Substitutions in an antibody against a Chlorobaculum nucleotidyl transferase domain

The target was a polymerase nucleotidyl transferase domain-containing protein from Chlorobaculum.

Target sequence: MNIEDHLDKLNEACKRFNIRRLYLVGSFASGKNTEKSDVDFLVSFNDLSTDGIADRYFGFLDFLKEELHEDVDLIEESAIKNPFFRNSINRNRKLIYG

Starting antibody Fv, with heavy (HC) and light (LC) chains each numbered sequentially: VH: DVQLVESGGGLVQPGGSLRLSCTVSGISISDELMTWVRQAPGKGLEYIGYIVGSGRTGYADSVKGRFTISKDTSKNTVYLQMNSLRAEDTAVYYCARYELPNRPFDLWGQGTLVTVSS VL: DIQMTQSPSTLSASVGDRVTITCQSSQNIFGSNALSWYQQKPGKAPKLLIYWAIVLQSGVPSRFSGSGSGTEFTLTISSLQPDDFATYYCAGGRFSALWTFGQGTKLEIK

Computed backbone of the complex, before any changes:
Amino acid sequence: MNIEDHLDKLNEACKRFNIRRLYLVGSFASGKNTEKSDVDFLVSFNDLSTDGIADRYFGFLDFLKEELHEDVDLIEESAIKNPFFRNSINRNRKLIYG
Amino acid sequence: DVQLVESGGGLVQPGGSLRLSCTVSGISISDELMTWVRQAPGKGLEYIGYIVGSGRTGYADSVKGRFTISKDTSKNTVYLQMNSLRAEDTAVYYCARYELPNRPFDLWGQGTLVTVSS
Amino acid sequence: DIQMTQSPSTLSASVGDRVTITCQSSQNIFGSNALSWYQQKPGKAPKLLIYWAIVLQSGVPSRFSGSGSGTEFTLTISSLQPDDFATYYCAGGRFSALWTFGQGTKLEIK
């Protein structure tokens, strides 16, 4: 899977799901991915208190899995309170939308 | 006070069907992520699946194709329709809420027992 | 497919002891926010103790703590109380709310 082939649809979906920012993270962002690698994303939403946050999160996750035909891990940015995880995720992130 | 109450458990034969209900009070389920989790006697917890506000669902492989989660927001109730039941489906069935973005299973019901036996 | 493996399966301890329970995932739980810990007493529903690997749920005593990231996570009880004898589960996942629980650790009075 090559993320550049999907950018137009990714950007369209980010608008549809009212996403503030989307980053590619993990091995796909660093270029160290293998056939067994998950595609990892970091997402933030424009308004976490409205519009059925569960629907937006899982709807976007379903879109990603269908579009990319890969195992996807979708991490919501406001939930990053673990400093070890925060440092890891910030190291090699690639902006996709926002 | 928020309460989740499961009902509809009982004895059923292999190959049979049963519908469980989870009635919620104290909060609206309209925008909540609601889940089902089961526990076979003397065993650990097994995740079954979820339903979100739009009606989207997802299922563990062990039940996919046999179980269906639905809801009726006017009754503030989540359902688990179980078809083609097998002996290994014998368990206490819990409903639980996943509080997004990241507090999984922060509210649980007390469970309802389903026994699948000849 | 994530597998969660807890150790030990059974732990005997006395009131006042410091105990540690380990949970390992078969894949990196990149978010750490997908790792949580639960306490269950016989005949009762599980109770959330810790979410995001390290954050205490409201109303949980401060003697409970969580740590870890990646593939290895730990629940620690700093000074065991009589109310803490129970079974403990970790839970983790990476997709579509398809969570996996560890097999459980039974904490028994010595």
């Amino acid at each position: 899977m090559n993320i550049e082939d999907h950018l137009d649809k990714l950007n369209e979906a980010c608008k549809r799901f009212n996403i503030r920012r989307l980053y590619l993270v993990g091995s796909f962002a660093s270029g160290k991915n293998t056939e067994k690698s998950d595609v990892d994303f970091l997402v933030s939403f424009n308004d976490l208190s409205t519009d059925g946050i569960a629907d937006r999160y899982f709807g976007f996750l379903d879109f990603l899995k269908e579009e990319l035909h890969e195992d996807v891990d979708l991490i919501e940015e406001s939930a990053i309170k673990n400093p070890f995880f925060r440092n890891s995720i910030n190291r090699n992130r690639k902006l996709i939308y926002g | 006070d928020v309460q989740l109450v499961e009902s509809g458990g009982g004895l059923v034969q292999p190959g049979g069907s049963l519908r469980l209900s989870c009635t919620v009070s104290g909060i609206s389920i309209s925008d909540e992520l609601m889940t089902w989790v089961r526990q076979a006697p003397g065993k650990g917890l097994e995740y079954i699946g979820y339903i979100v506000g739009s009606g989207r669902t997802g299922y563990a492989d062990s039940v996919k194709g046999r179980f269906t989660i639905s809801k009726d927001t006017s009754k503030n109730t989540v359902y688990l329709q179980m078809n083609s039941l097998r002996a290994e489906d014998t368990a206490v069935y819990y409903c639980a809420r996943y509080e997004l973005p990241n507090r999984p299973f922060d509210l649980w019901g007390q469970g309802t027992l389903v026994t699948v036996s000849s | 497919d994530i597998q969660m493996t807890q150790s030990p399966s059974t732990l005997s301890a006395s009131v006042g002891d410091r105990v540690t329970i380990t949970c390992q995932s078969s894949q990196n739980i990149f978010g750490s926010n997908a790792l949580s810990w639960y306490q269950q007493k016989p005949g009762k529903a599980p109770k959330l103790l810790i979410y995001w690997a390290i954050v205490l749920q409201s109303g949980v005593p401060s003697r409970f703590s969580g740590s870890g990231s990646g593939t290895e996570f730990t629940l620690t009880i700093s000074s065991l109380q009589p109310d803490d004898f129970a079974t403990y589960y970790c839970a983790g996942g990476r997709f579509s709310a398809l969570w996996t629980f560890g097999q459980g650790t039974k904490l028994e009075i010595k």

Every structure and outcome here reflects a computed prediction of the interface, and none was measured in a lab.

The first mutant combined HC L100E with LC F30R/I54H, in a starting design too uncertainly placed to assign contacts. Predicted binding was reduced. The placement stayed uncertain, so no contact explained the loss.

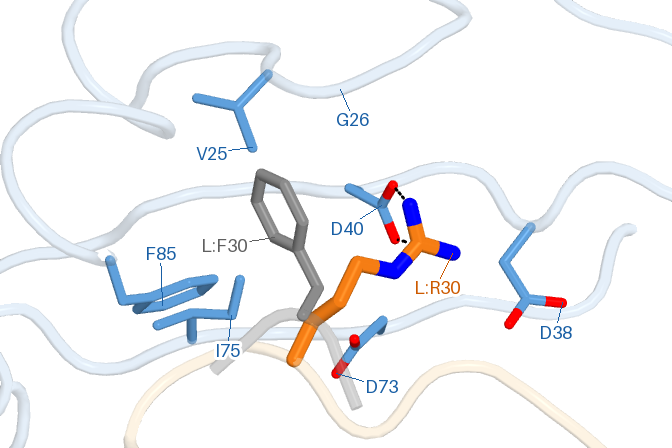
LC F30R, with the old side chain in gray, the new one in orange, and target residues including D40, I75 and F85 in blue. Throughout, dashed lines are the polar contacts of just the one model drawn; a bond that most other predictions lack is treated as absent in the text.

LC F30Y added a hydroxyl to a CDR-L1 ring whose partners were still unknown. Predicted binding was essentially unchanged. No reliable docking emerged, and the starting sequence remained the working design.

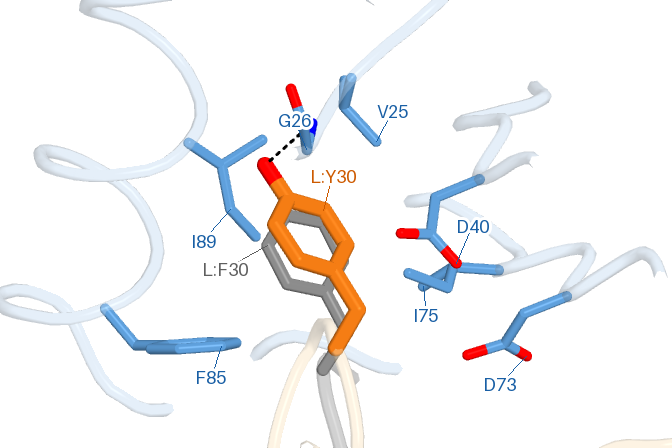
LC F30Y with target V25, I75, F85 and I89.

HC P101F replaced a CDR-H3 proline, likewise without assignable contacts. This was predicted to strengthen binding greatly, and the mutant became the working design. The antibody now docked in a defined way, with the phenylalanine against target L48, I53, Y57, E76 and A79. The ring probably anchored the loop in this largely hydrophobic patch.

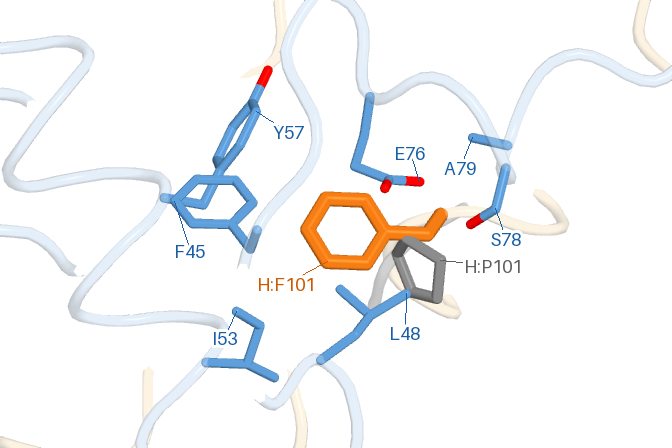
HC P101F with target L48, I53, Y57 and E76.

HC N102L changed the neighboring asparagine, which only grazed target K81. The substitution was expected to hurt. Leucine settled against K81 and LC F30 reached target I75, but HC D31 lost its hydrogen bond to the target G52 backbone, while LC Y51 and I54 left target K81 and F84. Closer local packing apparently came at the expense of other contacts.

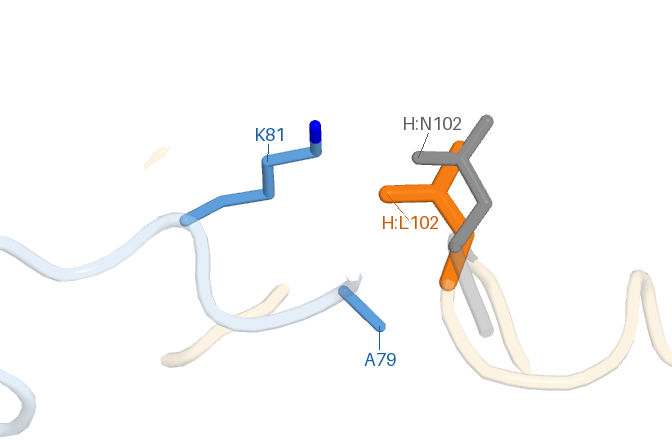
HC N102L with target A79 and K81.

LC F95Y modified a CDR-L3 ring resting on target Y57 and F58. Predicted binding fell. The tyrosine kept Y57 but traded F58 for target L74 and I75. Although the HC gained packing on target D55 and F58, the HC D31 bond to target G52 and LC packing on target I80 and K81 disappeared, suggesting an unfavorable shift across the interface.

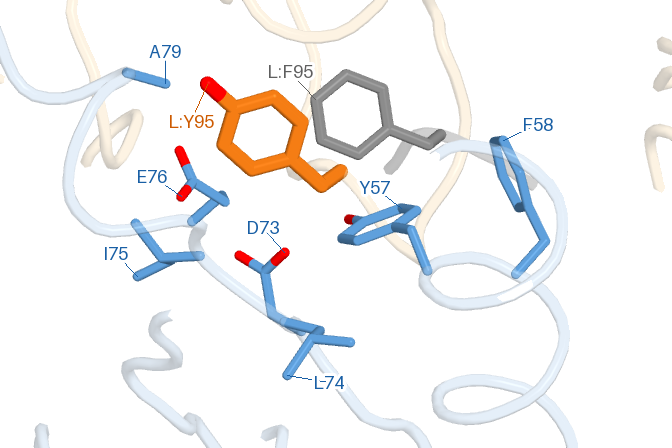
LC F95Y with target Y57, F58, L74 and I75.

HC F101Y put a hydroxyl on the ring lying among target L48, I53, Y57, E76 and A79. It was predicted to weaken binding sharply, and the antibody could no longer be placed reliably. The patch may lack room for a polar group at the ring's tip.

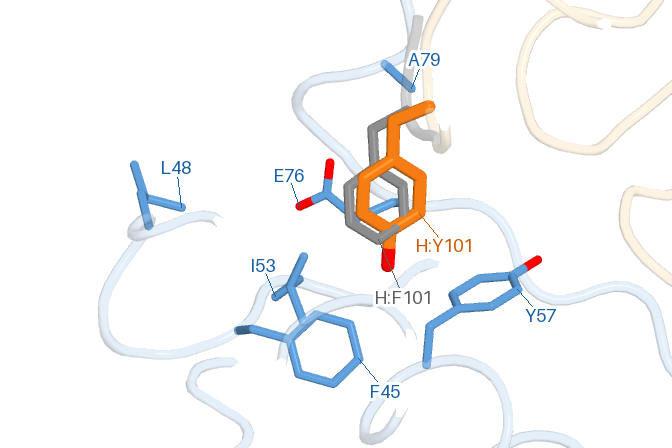
HC F101Y with target F45, L48, I53 and Y57.

HC L100K came together with LC G31D/Y51M. The leucine had touched target A54 and Y57, the glycine had brushed target D73 and F85, and the framework tyrosine had leaned on target K81. The combination was expected to hurt. Aspartate met target I75 and methionine kept K81, but lysine found no lasting partner, and HC F101 exchanged target E76 and A79 for A54. Losing the leucine's hydrophobic contact was one plausible cause, though it was not tested alone.

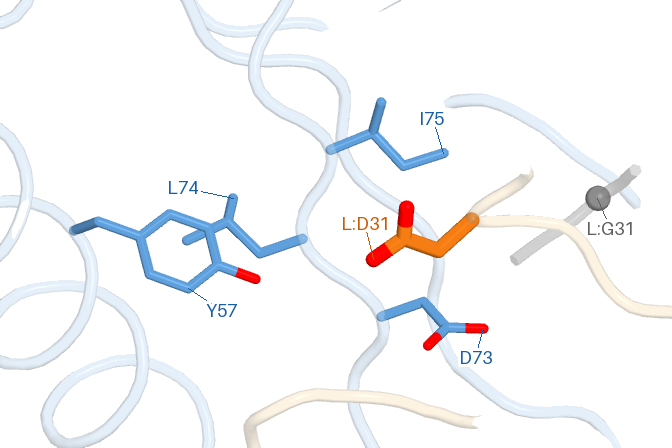
LC G31D with target D73, L74 and I75, the old binder overlaid on the new pose.

HC G53L/L100W/F101T altered a glycine skimming target D55, the leucine on target A54 and Y57, and the phenylalanine beside target L48 and I53. Predicted binding was greatly reduced, and the docking became uncertain. Removing the phenylalanine probably contributed, although either enlarged side chain could also have interfered.

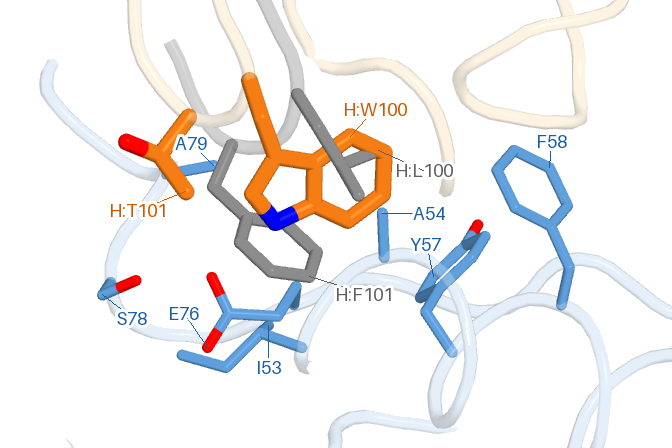
HC L100W/F101T with target I53, A54, Y57 and F58.

HC F101N put a small amide in place of that same ring, which spanned the patch from target L48 to A79. This was predicted to weaken binding. Asparagine made only glancing contact with target E76 and A79, and HC D31 lost its bond to target G52. It did less harm than tyrosine, perhaps because it underfilled a site that tyrosine overcrowded.

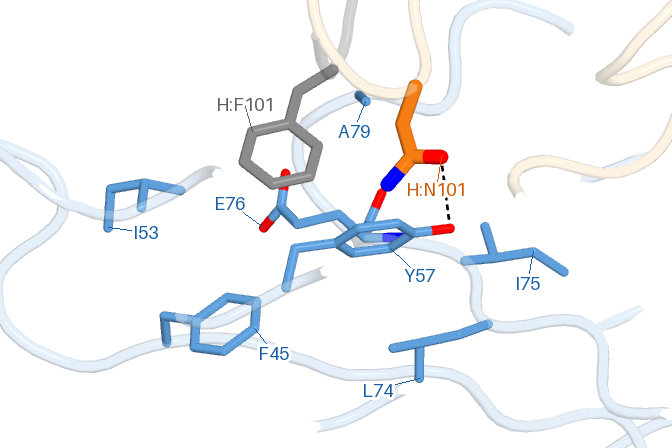
HC F101N with target I53, Y57, E76 and A79.

HC S54V replaced a CDR-H2 serine that lay against target D55 and hydrogen-bonded to it through both side chain and backbone. Predicted binding improved, and valine joined the working design. The backbone bond and packing survived, and HC L100 gained target F58, while HC D31 and Y50 lost contact with target D51 and F58, respectively. The hydroxyl seemed dispensable, and valine may have seated the neighboring loops better.

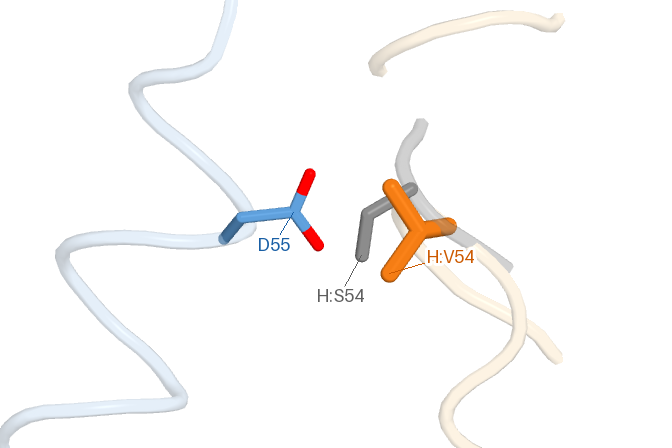
HC S54V with target D55.

HC G53E introduced an acid where glycine had lightly touched target D55. It was expected to hurt. Glutamate hardly engaged D55, and HC V54 lost both its backbone bond and its packing there, even as HC D31 moved away from that like charge and reached target A54. Added bulk or charge repulsion may have displaced the loop.

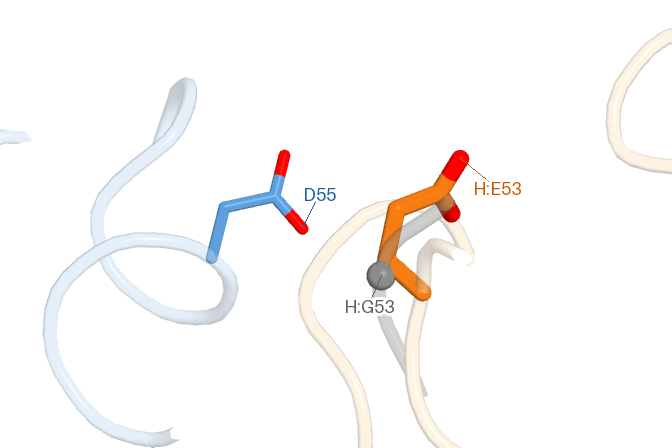
HC G53E with target D55.

HC P104K was paired with LC W52Q/S96G. The proline had no consistent target partner. The tryptophan covered target A79 through N82 and F85, with hydrogen bonds to A79 and N82, while the serine touched target L61 and K65 and bonded to the V72 backbone. Together the substitutions were predicted to strengthen binding, and all three entered the working design.

Glutamine hydrogen-bonded to the backbones of target A79, K81 and N82, whereas lysine made no stable contact and glycine only skimmed target F58 and L61. HC R103 gained a salt bridge to target D73 and a bond to the L74 backbone, and HC L100 gained target Y57. These additions may have outweighed lost packing, including HC F101 on target A79 and LC Y51 on target K81, but no single substitution could be credited.

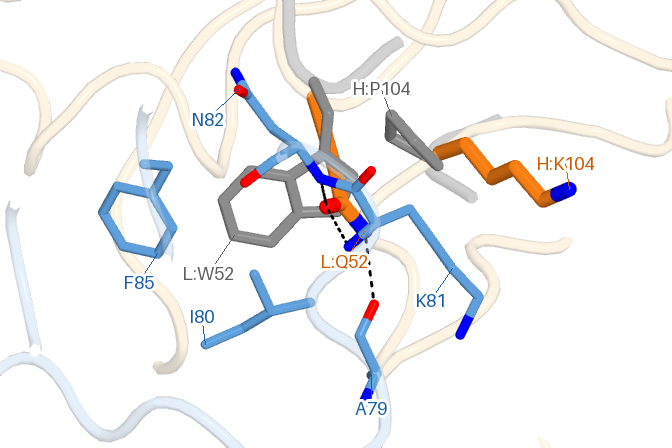
LC W52Q and HC P104K with target A79, K81, N82 and F85.

LC R94H/F95K/G96A rewrote part of CDR-L3. The arginine had formed salt bridges with target D38 and D71, the phenylalanine by now only brushed target L61, V72 and D73, and the glycine grazed target F58 and L61. Predicted binding stayed about level, so the working design was kept. Histidine hydrogen-bonded to D38, lysine took over the D71 salt bridge, and alanine rested on F58, apparently an even exchange.

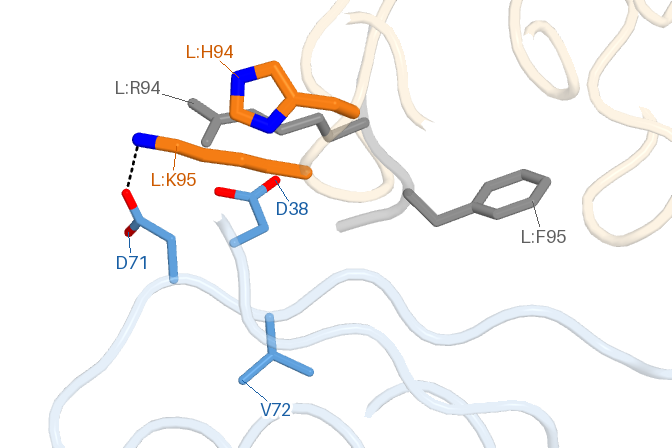
LC R94H/F95K with target D38, D71 and V72, the old binder overlaid on the new pose.

HC L33F and LC G31I/F95Y replaced a leucine on target F58, a glycine at the edge of target F85, and the phenylalanine loosely adjoining target L61, V72 and D73. The mutant was expected neither to help nor to hurt, and was set aside. HC F33 kept F58, isoleucine found no regular partner, and tyrosine reached target D38 and D71, hydrogen-bonding to D38. LC F30 lost target V25 and I75, possibly cancelling that gain.

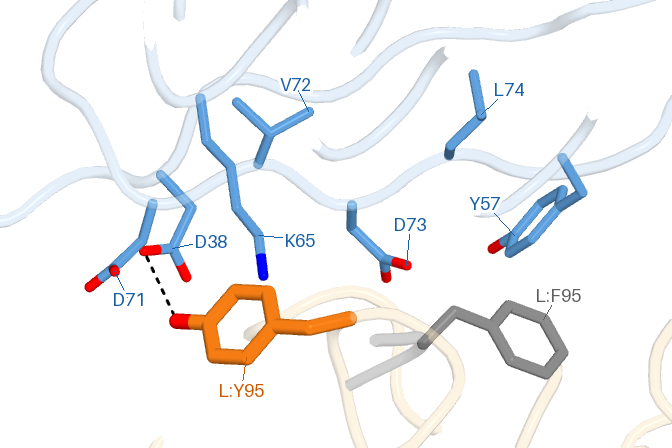
LC F95Y with target D38, D71, V72 and D73.

LC F95W enlarged the ring that sat loosely by target L61, V72 and D73. Predicted binding was about the same, and the working design stood. Tryptophan lay against target Y57, F58 and L61 and hydrogen-bonded to Y57. The contacts did not explain why this brought no benefit.

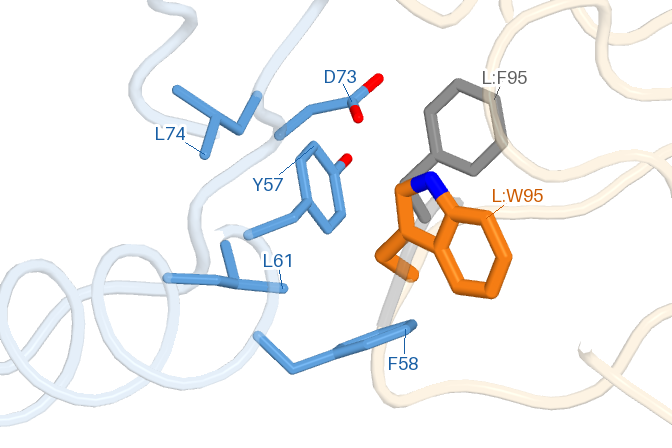
LC F95W with target Y57, F58 and L61.

The best design overall carried HC S54V/P101F/P104K and LC W52Q/S96G, with a confidently modelled interface and predicted binding far better than at the start.

Its sequence: VH: DVQLVESGGGLVQPGGSLRLSCTVSGISISDELMTWVRQAPGKGLEYIGYIVGVGRTGYADSVKGRFTISKDTSKNTVYLQMNSLRAEDTAVYYCARYELFNRKFDLWGQGTLVTVSS VL: DIQMTQSPSTLSASVGDRVTITCQSSQNIFGSNALSWYQQKPGKAPKLLIYQAIVLQSGVPSRFSGSGSGTEFTLTISSLQPDDFATYYCAGGRFGALWTFGQGTKLEIK

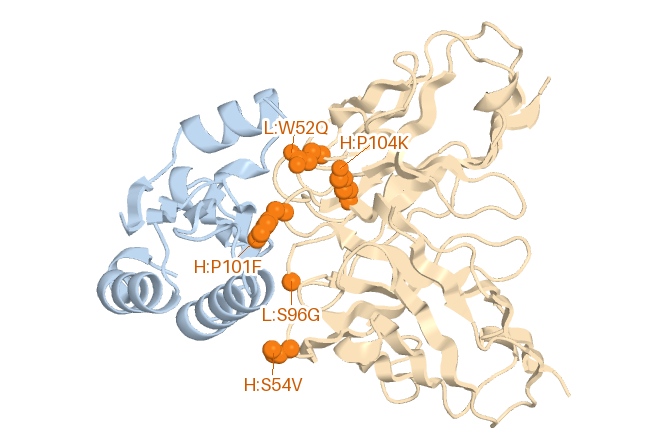
The final complex, with the target in pale blue, the antibody in pale orange, and side chains that differ from the start as orange spheres.

Above all, the predictions favored phenylalanine at HC 101, against target L48, I53 and Y57. Nonpolar HC L33, V52 and L100 gathered around target F58, while LC F30 covered another hydrophobic patch including target V25, I75, F85 and I89. Beside target D55, the preference was for glycine at HC 53 and valine at HC 54, with the backbone hydrogen bond intact.

Around this packing, the favored design met target acids with arginines: HC R56 at D62, HC R103 at D73, and LC R94 at D38 and D71. It met target backbone with polar side chains, HC D31 at G52 through A54 and LC Q52 at A79, K81 and N82. The predictions argued against tyrosine or a small polar residue at HC 101, glutamate at HC 53 and leucine at HC 102, and more tentatively against charge at HC 100. Extra contacts at LC 95 offered no predicted advantage, so a new contact was best judged by what happened to the rest of the interface.